User: What surface does this nanobody cover on its target, lysyl-tRNA synthetase (class 2) from Ectothiorhodospira?

Target: MDKSRLYRHAKELRQQSTDAENLLWYHLRGRRMWGLKFRRQKVIGPYIVDFVCIEAGLIIEADGGQHADRCLRDSERSAFLEQRGFEVLRFWNHEILLETECVLRQIWEVLDRRG

Starting nanobody: QVQLVESGGGLVQAGGSLRLSCAASGRTLSRYSVGWFRQAPGKEREIVGAITGGDGTTYYADSVRGRVTISRDYAQNTVYLQMNSLKPEDTAVYYCAASPFGYSGITVSPSSYFYWGQGTQVTVSS

Structure prediction before any mutation:
């Protein structure tokens, strides 16, 4: 496999991850959703979470990683965060970028349920 | 789980006025952004105006600017669209819609509104 192609593919994946996080942050920042305060890149225990609303007890994670690997580590990560009172929502970067309205509706459904 | 019901539509002469109401149940509208949209036959649904959930900042589309006003009544859980100087081209089904987004900024895209009323017909005759 050509090294230039691998480099370009890796760069595209990093850019998609940055774009997805920025798009989601655009919708969450500034109390745009229901007046709730979201924070990004927040340290909780041994983890840095992508987005958190402490008031609602909700963590949101964007991921472009391998699904099988992610599931194993996500179980331990999720258990730790859930023990601290958080619900964890996970979205693939491509879902955020391509199905943005669906992602936002799922986030709202959780926030609505949690009160 | 907010339900929206529009009322106040009807037939009116050009130059006249109407006030549309959007009454909400199930949840208070107090934090929702509320938008008014309209759809004329054979046309796409378009925004008329919106009011934010936070500070009540309003936005009005150019086609209606200066002729409409959006206001909230928190006690009645209702949002109003006051329309003045009505023109035949204002004839459409008018919808209210609510979004948990737009608390601190205007949201104009219909796809950003999660809850919709059934609509009320406004007909403006010459």
């Amino acid at each position: 496999m050509d090294k230039s192609r691998l480099y370009r593919h890796a760069k595209e994946l990093r850019q998609q991850s940055t774009d997805a996080e920025n798009l989601l942050w655009y919708h969450l920042r500034g109390r745009r959703m229901w007046g709730l305060k979201f924070r990004r890149q927040k340290v909780i225990g041994p983890y840095i979470v992508d987005f958190v609303c402490i008031e609602a007890g909700l963590i949101i994670e964007a991921d472009g990683g391998q699904h099988a690997d992610r599931c194993l580590r996500d179980s331990e990560r999720s258990a730790f965060l859930e023990q601290r009172g958080f619900e964890v929502l996970r979205f693939w970067n491509h879902e955020i970028l391509l199905e943005t309205e669906c992602v936002l509706r799922q986030i709202w459904e959780v926030l609505d349920r949690r009160g | 789980q907010v339900q929206l019901v529009e009322s106040g539509g009807g037939l009116v002469q050009a130059g006249g006025s109407l006030r549309l109401s959007c009454a909400a149940s199930g949840r208070t509208l107090s934090r929702y952004s509320v938008g008014w949209f309209r759809q004329a036959p054979g046309k796409e649904r378009e925004i008329v105006g919106a009011i934010t959930g936070g500070d009540g900042t309003t936005y009005y589309a150019d086609s209606v600017r200066g002729r409409v006003t959006i206001s909230r009544d928190y006690a009645q859980n209702t949002v109003y669209l006051q329309m003045n100087s009505l023109k035949p081209e204002d004839t459409a089904v008018y919808y209210c819609a609510a979004s948990p987004f737009g608390y601190s900024g205007i949201t104009v895209s219909p796809s950003s509104y999660f809850y919709w009323g059934q609509g009320t017909q406004v007909t403006v005759s010459s």

Reply: It covers a target loop, G30 to G35, and a helical face bearing E101, L104, R105, W108 and D112, using CDR1 and CDR3. Numbering is sequential along each chain, not an antibody scheme. All structures and binding effects here are computed, not measured.

User: Does the replacement S111K make the association less stable?

Reply: No, predicted stability is about the same. This CDR3 serine hydrogen-bonds to the target's E101, whereas lysine only grazes E101 and R105. The bond seems dispensable, and the starting sequence remains the working design.

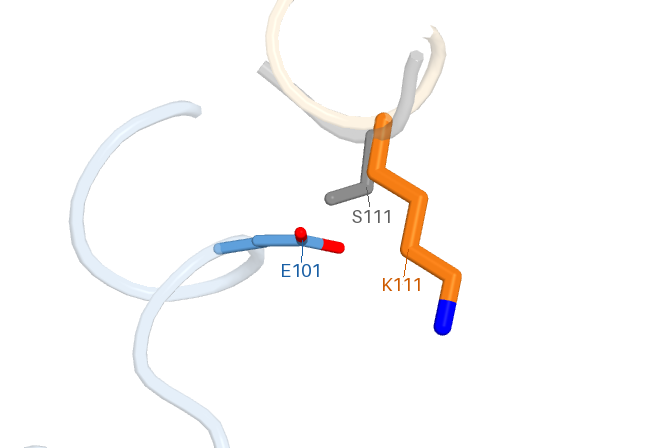
S111K beside target E101, with the old side chain gray, the new one orange and target residues blue. Throughout, dashed lines are the polar contacts of just the one model drawn; the discussion ignores those that don't recur across predictions.

User: Can the Y32V, S111Y, Y113W mutant out-bind the working design?

Reply: No, it is predicted to fall far short, with no reliable pose. In CDR1, Y32 rests against the target's W34 and W108, which valine may be too short to reach. The CDR3 replacements alter the E101 bond partner and a residue skimming R105, so blame is uncertain.

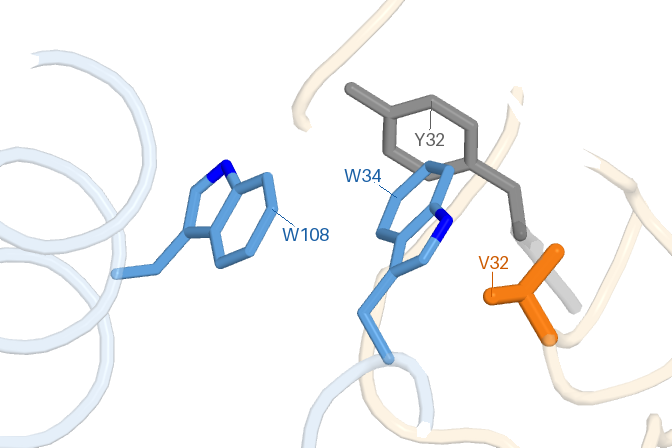
Y32V with target W34 and W108.

User: Would P100E make the binder better?

Reply: Probably not; it looks far worse, and no convincing complex emerges. This CDR3 proline lies against the target's W108 and forms a backbone hydrogen bond with W34. Glutamate plausibly loosens the loop while putting charge against an aromatic surface.

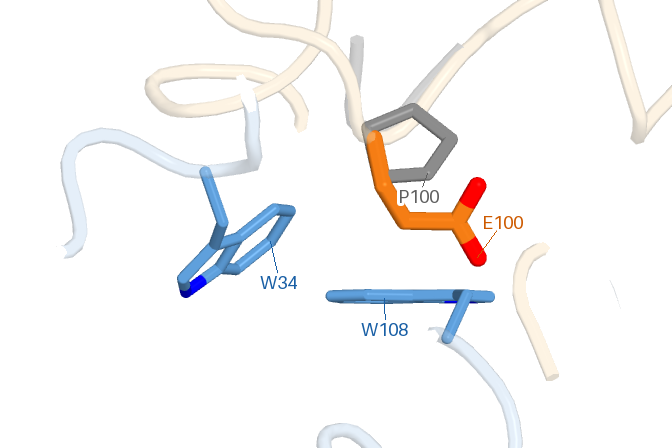
P100E overlaid on the earlier pose, with target W34 and W108.

User: Would P100V with Y103L hurt the binder's grip?

Reply: Yes, predicted binding weakens greatly, leaving the pose uncertain. The proline goes, as does the CDR3 tyrosine lying along the target's R32, W34 and G35. Both newcomers are hydrophobic, which suggests that shape matters too.

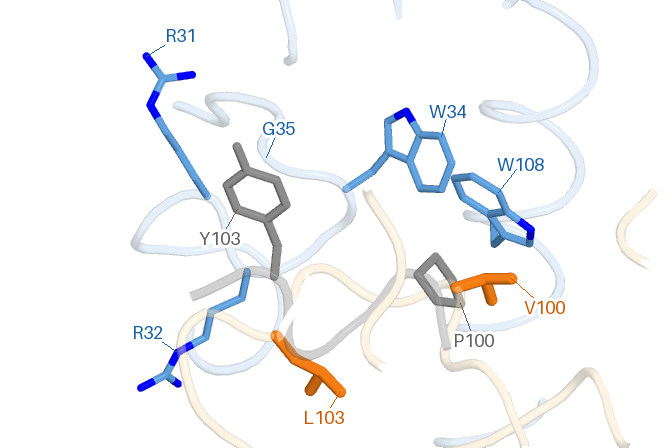
P100V and Y103L overlaid on the earlier pose, with target R31, R32, W34, G35 and W108.

User: Do Y32M and G54L make the association less stable?

Reply: No, it is predicted to become more stable, and this becomes the working design. M32 only brushes the two target tryptophans, while L54 in CDR2 lightly meets G30, R31 and G35, where glycine had no lasting contact. The binder's R27 gains packing on W108, but Y103 loses W34, G35 and its backbone bond to R32. These contacts don't clearly explain the gain.

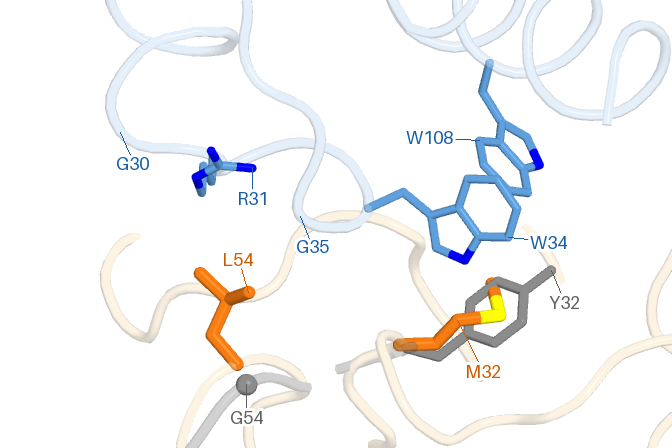
Y32M and G54L with target G30, R31, W34, G35 and W108.

User: Can F114Y out-bind the working design?

Reply: Yes, in the prediction it can, and it is kept. This CDR3 ring gives up the target's L104 but stays against R105 and W108. Its hydrogen bond changes from one made by its own backbone to one reaching R105's backbone, so the new hydroxyl may help anchor it.

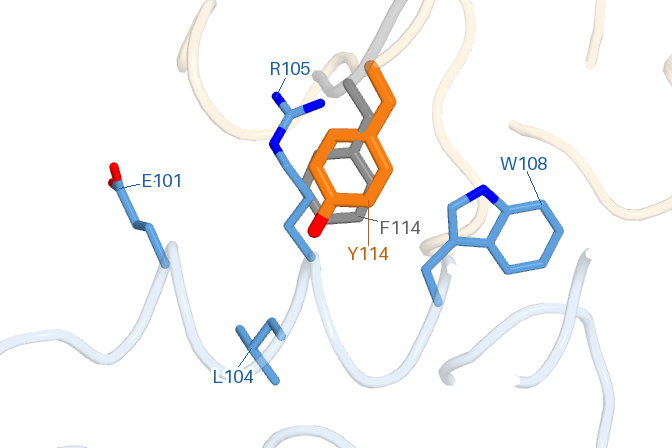
F114Y with target E101, L104, R105 and W108.

User: Would F101M, G102Q and Y115W make the binder better?

Reply: Probably not; the mutant looks far worse and cannot be placed reliably. In the working design's CDR3, F101 touches the target's M33 and L104, G102 bonds to R32 backbone to backbone, and Y115 hydrogen-bonds to W108. Glutamine might crowd the loop, but any of the three could be responsible.

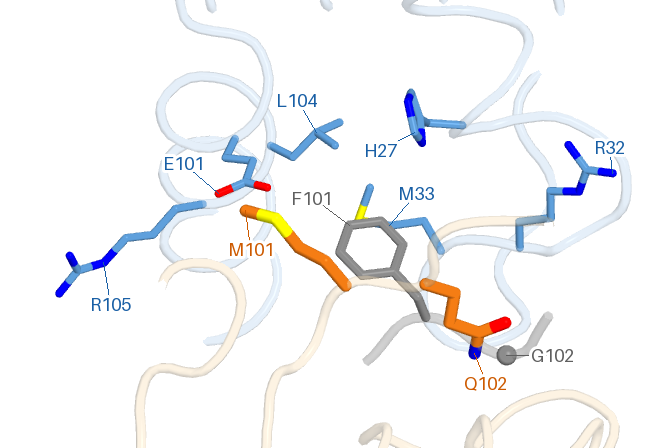
F101M and G102Q with target H27, R32, M33, E101, L104 and R105.

User: Would Y103I with I106V hurt the grip?

Reply: Yes, it is expected to weaken binding. Y103 here lies against the target's Y26 and R32 and hydrogen-bonds to H27; isoleucine keeps none of this, although Y115 gains packing on W108. CDR3 position 106 makes no lasting contact either way, so the lost tyrosine is the likelier cause.

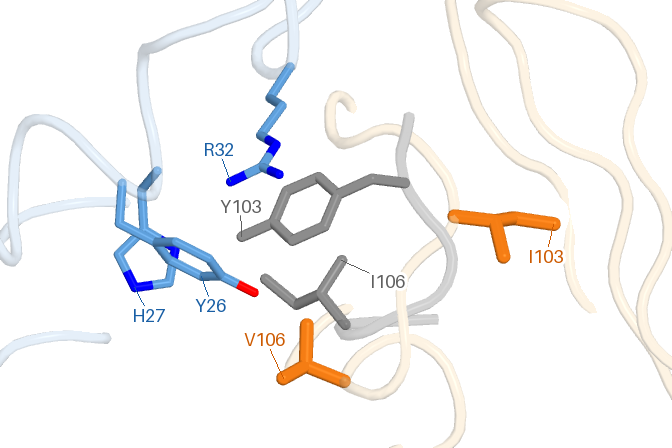
Y103I and I106V with target Y26, H27 and R32.

User: Do L54Y, P100N and Y114I make the association less stable?

Reply: Yes, far less stable in the prediction, with no dependable pose. They replace a leucine touching the target's R31, the proline on W108 and the ring against R105 and W108. Losing the proline may suffice, given the P100E result.

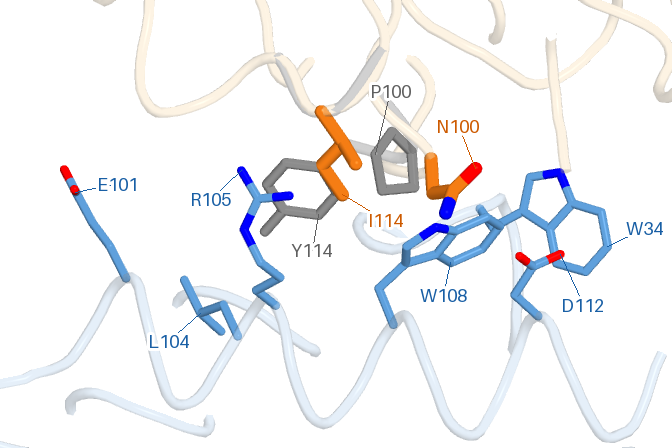
Y114I and P100N overlaid on the earlier pose, with target W34, E101, L104, R105, W108 and D112.

User: Can M32F with Y103I out-bind the working design?

Reply: No, the prediction is a tie, so neither is kept. F32 settles against both target tryptophans, which methionine only brushed, while P100 gains packing on W34 and Y115 on W108. I103 retains R32 but loses Y26 and H27. A gain at 32 may offset a loss at 103.

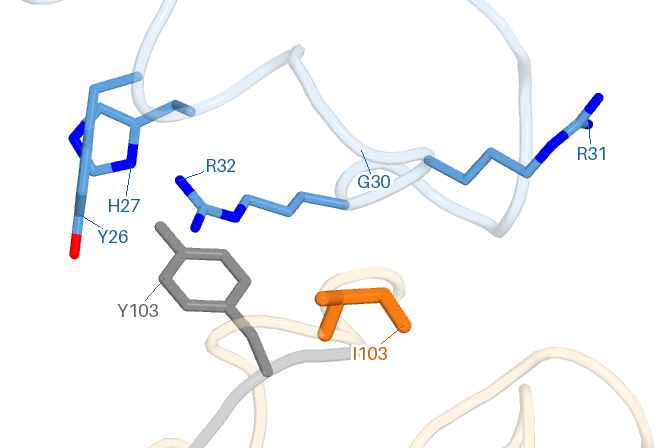
Y103I with target Y26, H27, G30, R31 and R32.

User: Would L54G, F101L and Y114F make the binder better?

Reply: Probably, yes, and all three enter the working design. G54 gives up the target's R31, L101 keeps M33 and L104, and F114 regains L104. M32 now packs against W108 and P100 against W34. Y103 leaves Y26 and H27 for R31, and G102 loses its bond to R32. Since two replacements undo earlier ones, their value apparently depends on context, and none can be credited alone.

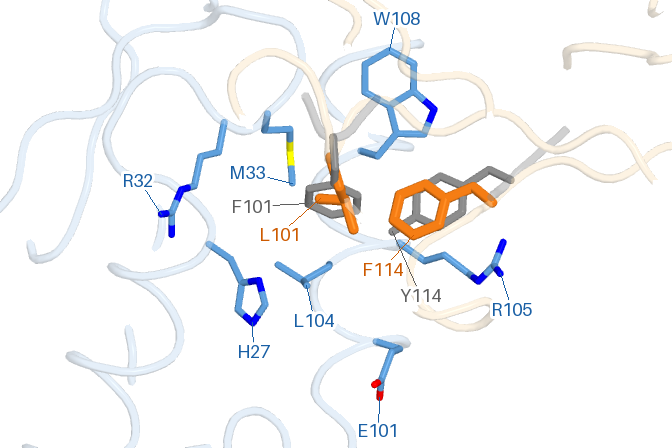
Y114F and F101L with target H27, R32, M33, E101, L104, R105 and W108.

User: Would S104R, S111R and F114E hurt the grip?

Reply: Yes, predicted binding drops sharply, and no trustworthy pose remains. In CDR3, S104 hydrogen-bonds to the backbone of the target's G30, S111 bonds to E101, and F114 covers L104, R105 and W108. Arginine at 104 may clash with the arginine-rich loop, and glutamate is a poor substitute for a packed ring.

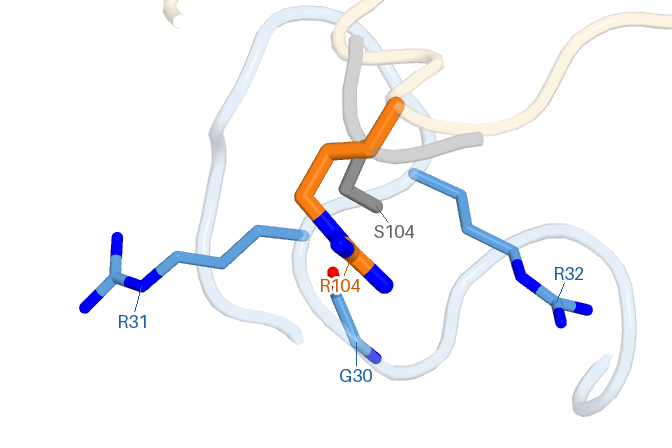
S104R overlaid on the earlier pose, with target G30, R31 and R32.

User: Does M32V make the association less stable?

Reply: Yes, predicted stability falls steeply, and the binder finds no clear placement. Methionine reaches the target's W108, which short, branched valine probably cannot. This lone replacement suggests that valine could also account for the earlier Y32V mutant's result.

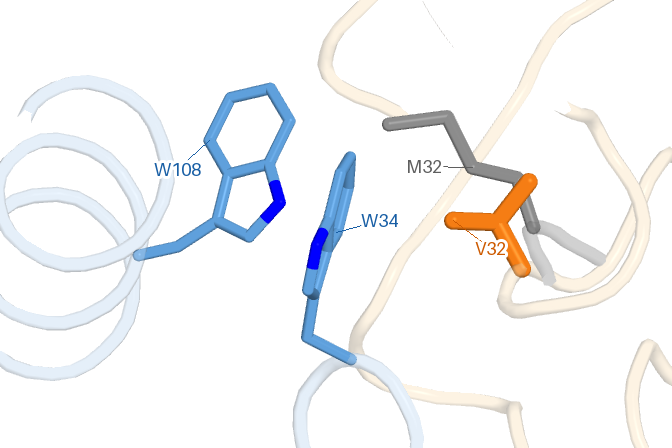
M32V with target W34 and W108.

User: Can Y103K with Y115D out-bind the working design?

Reply: No, it is predicted to fall far short. Lysine loses the tyrosine's contacts with the target's R31, R32, W34 and G35, perhaps repelled by the arginines. Aspartate only grazes W108, where Y115 made a hydrogen bond. S104 also loses its G30 bond. P100 gains contact with M33 and G102 regains its R32 bond, evidently without compensating.

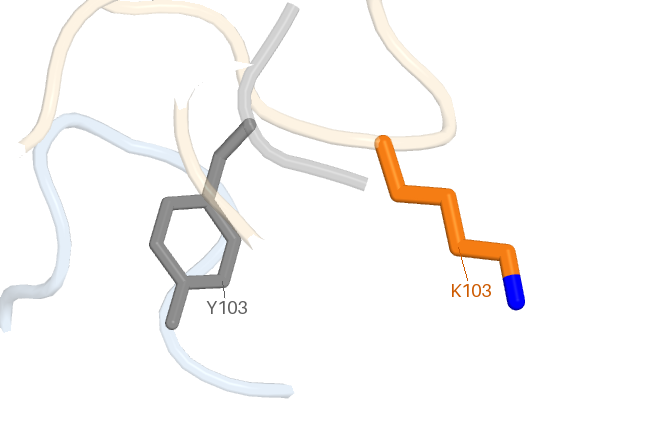
Y103K with the old binder overlaid on the new pose, and no target residue near enough to draw.

User: Would P100L, Y103N and S104Q make the binder better?

Reply: Probably not; it looks far worse, with no credible pose. All three original residues hydrogen-bond to the target loop's backbone, at W34, R32 and G30 respectively. Replacing them together probably disrupts how CDR3 fits along that loop.

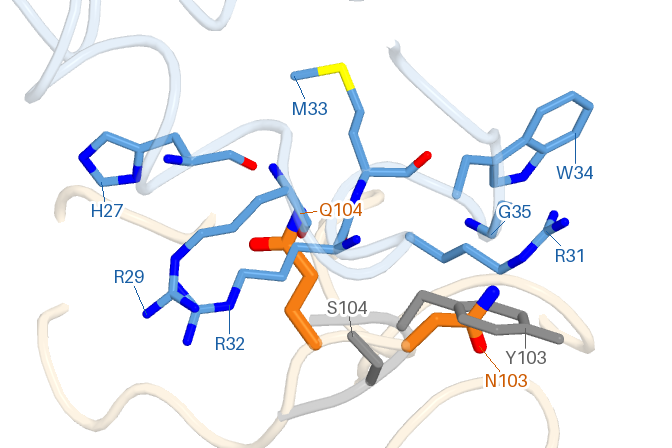
Y103N and S104Q overlaid on the earlier pose, with target H27, R29, R31, R32, M33, W34 and G35.

User: Would M32F with G105V hurt the grip?

Reply: No, it is predicted to improve it, and both are kept. F32 spans the target's W34 and W108, where methionine packed only against W108. In CDR3, V105 rests against R32, where glycine had no lasting contact. Both add nonpolar contact, though their shares cannot be separated.

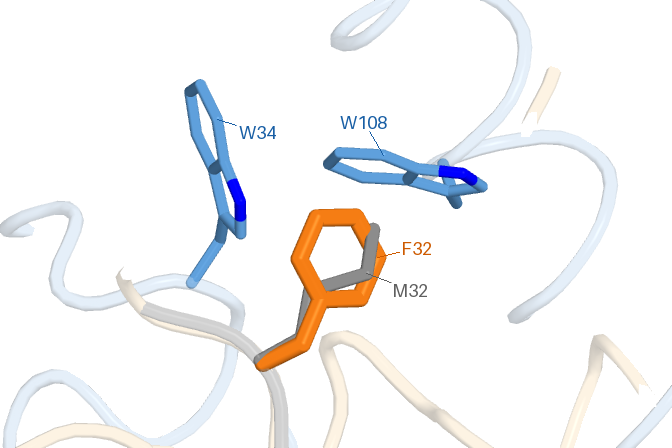
M32F with target W34 and W108.

User: Which design comes out best overall?

Reply: That last mutant, which differs from the start by Y32F, F101L and G105V. It is predicted to bind far better than the starting design, with a confidently modelled interface.

Final nanobody: QVQLVESGGGLVQAGGSLRLSCAASGRTLSRFSVGWFRQAPGKEREIVGAITGGDGTTYYADSVRGRVTISRDYAQNTVYLQMNSLKPEDTAVYYCAASPLGYSVITVSPSSYFYWGQGTQVTVSS

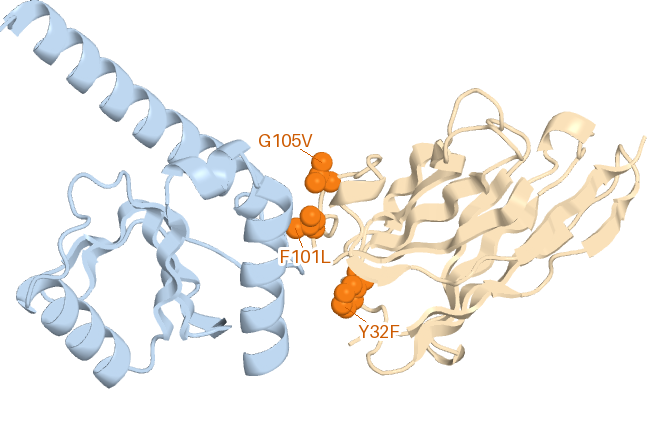
The whole final complex, with the target pale blue, the binder pale orange and side chains that differ from the start as orange spheres.

User: What does this target want from a binder?

Reply: The predictions favor covering its W34 and W108 with proline at binder position 100 and a large hydrophobic side chain at 32, phenylalanine in the best design. Along the target loop, they favor tyrosine at 103, serine at 104 bonding to G30, and possibly valine at 105 against R32. Leucine or phenylalanine at 101 meets the target's M33 and L104.

On the helix, they favor an aromatic ring at binder position 114 against R105 and W108, and Y115 hydrogen-bonding to W108. The binder's R27 forms a salt bridge with D112, though its importance is untested.

They disfavor valine at 32 and glutamate at 100 most clearly. On the less direct evidence of combined replacements, it is also best to avoid other substitutes for P100, losing the ring at 103, and charges at 103, 104, 114 or 115.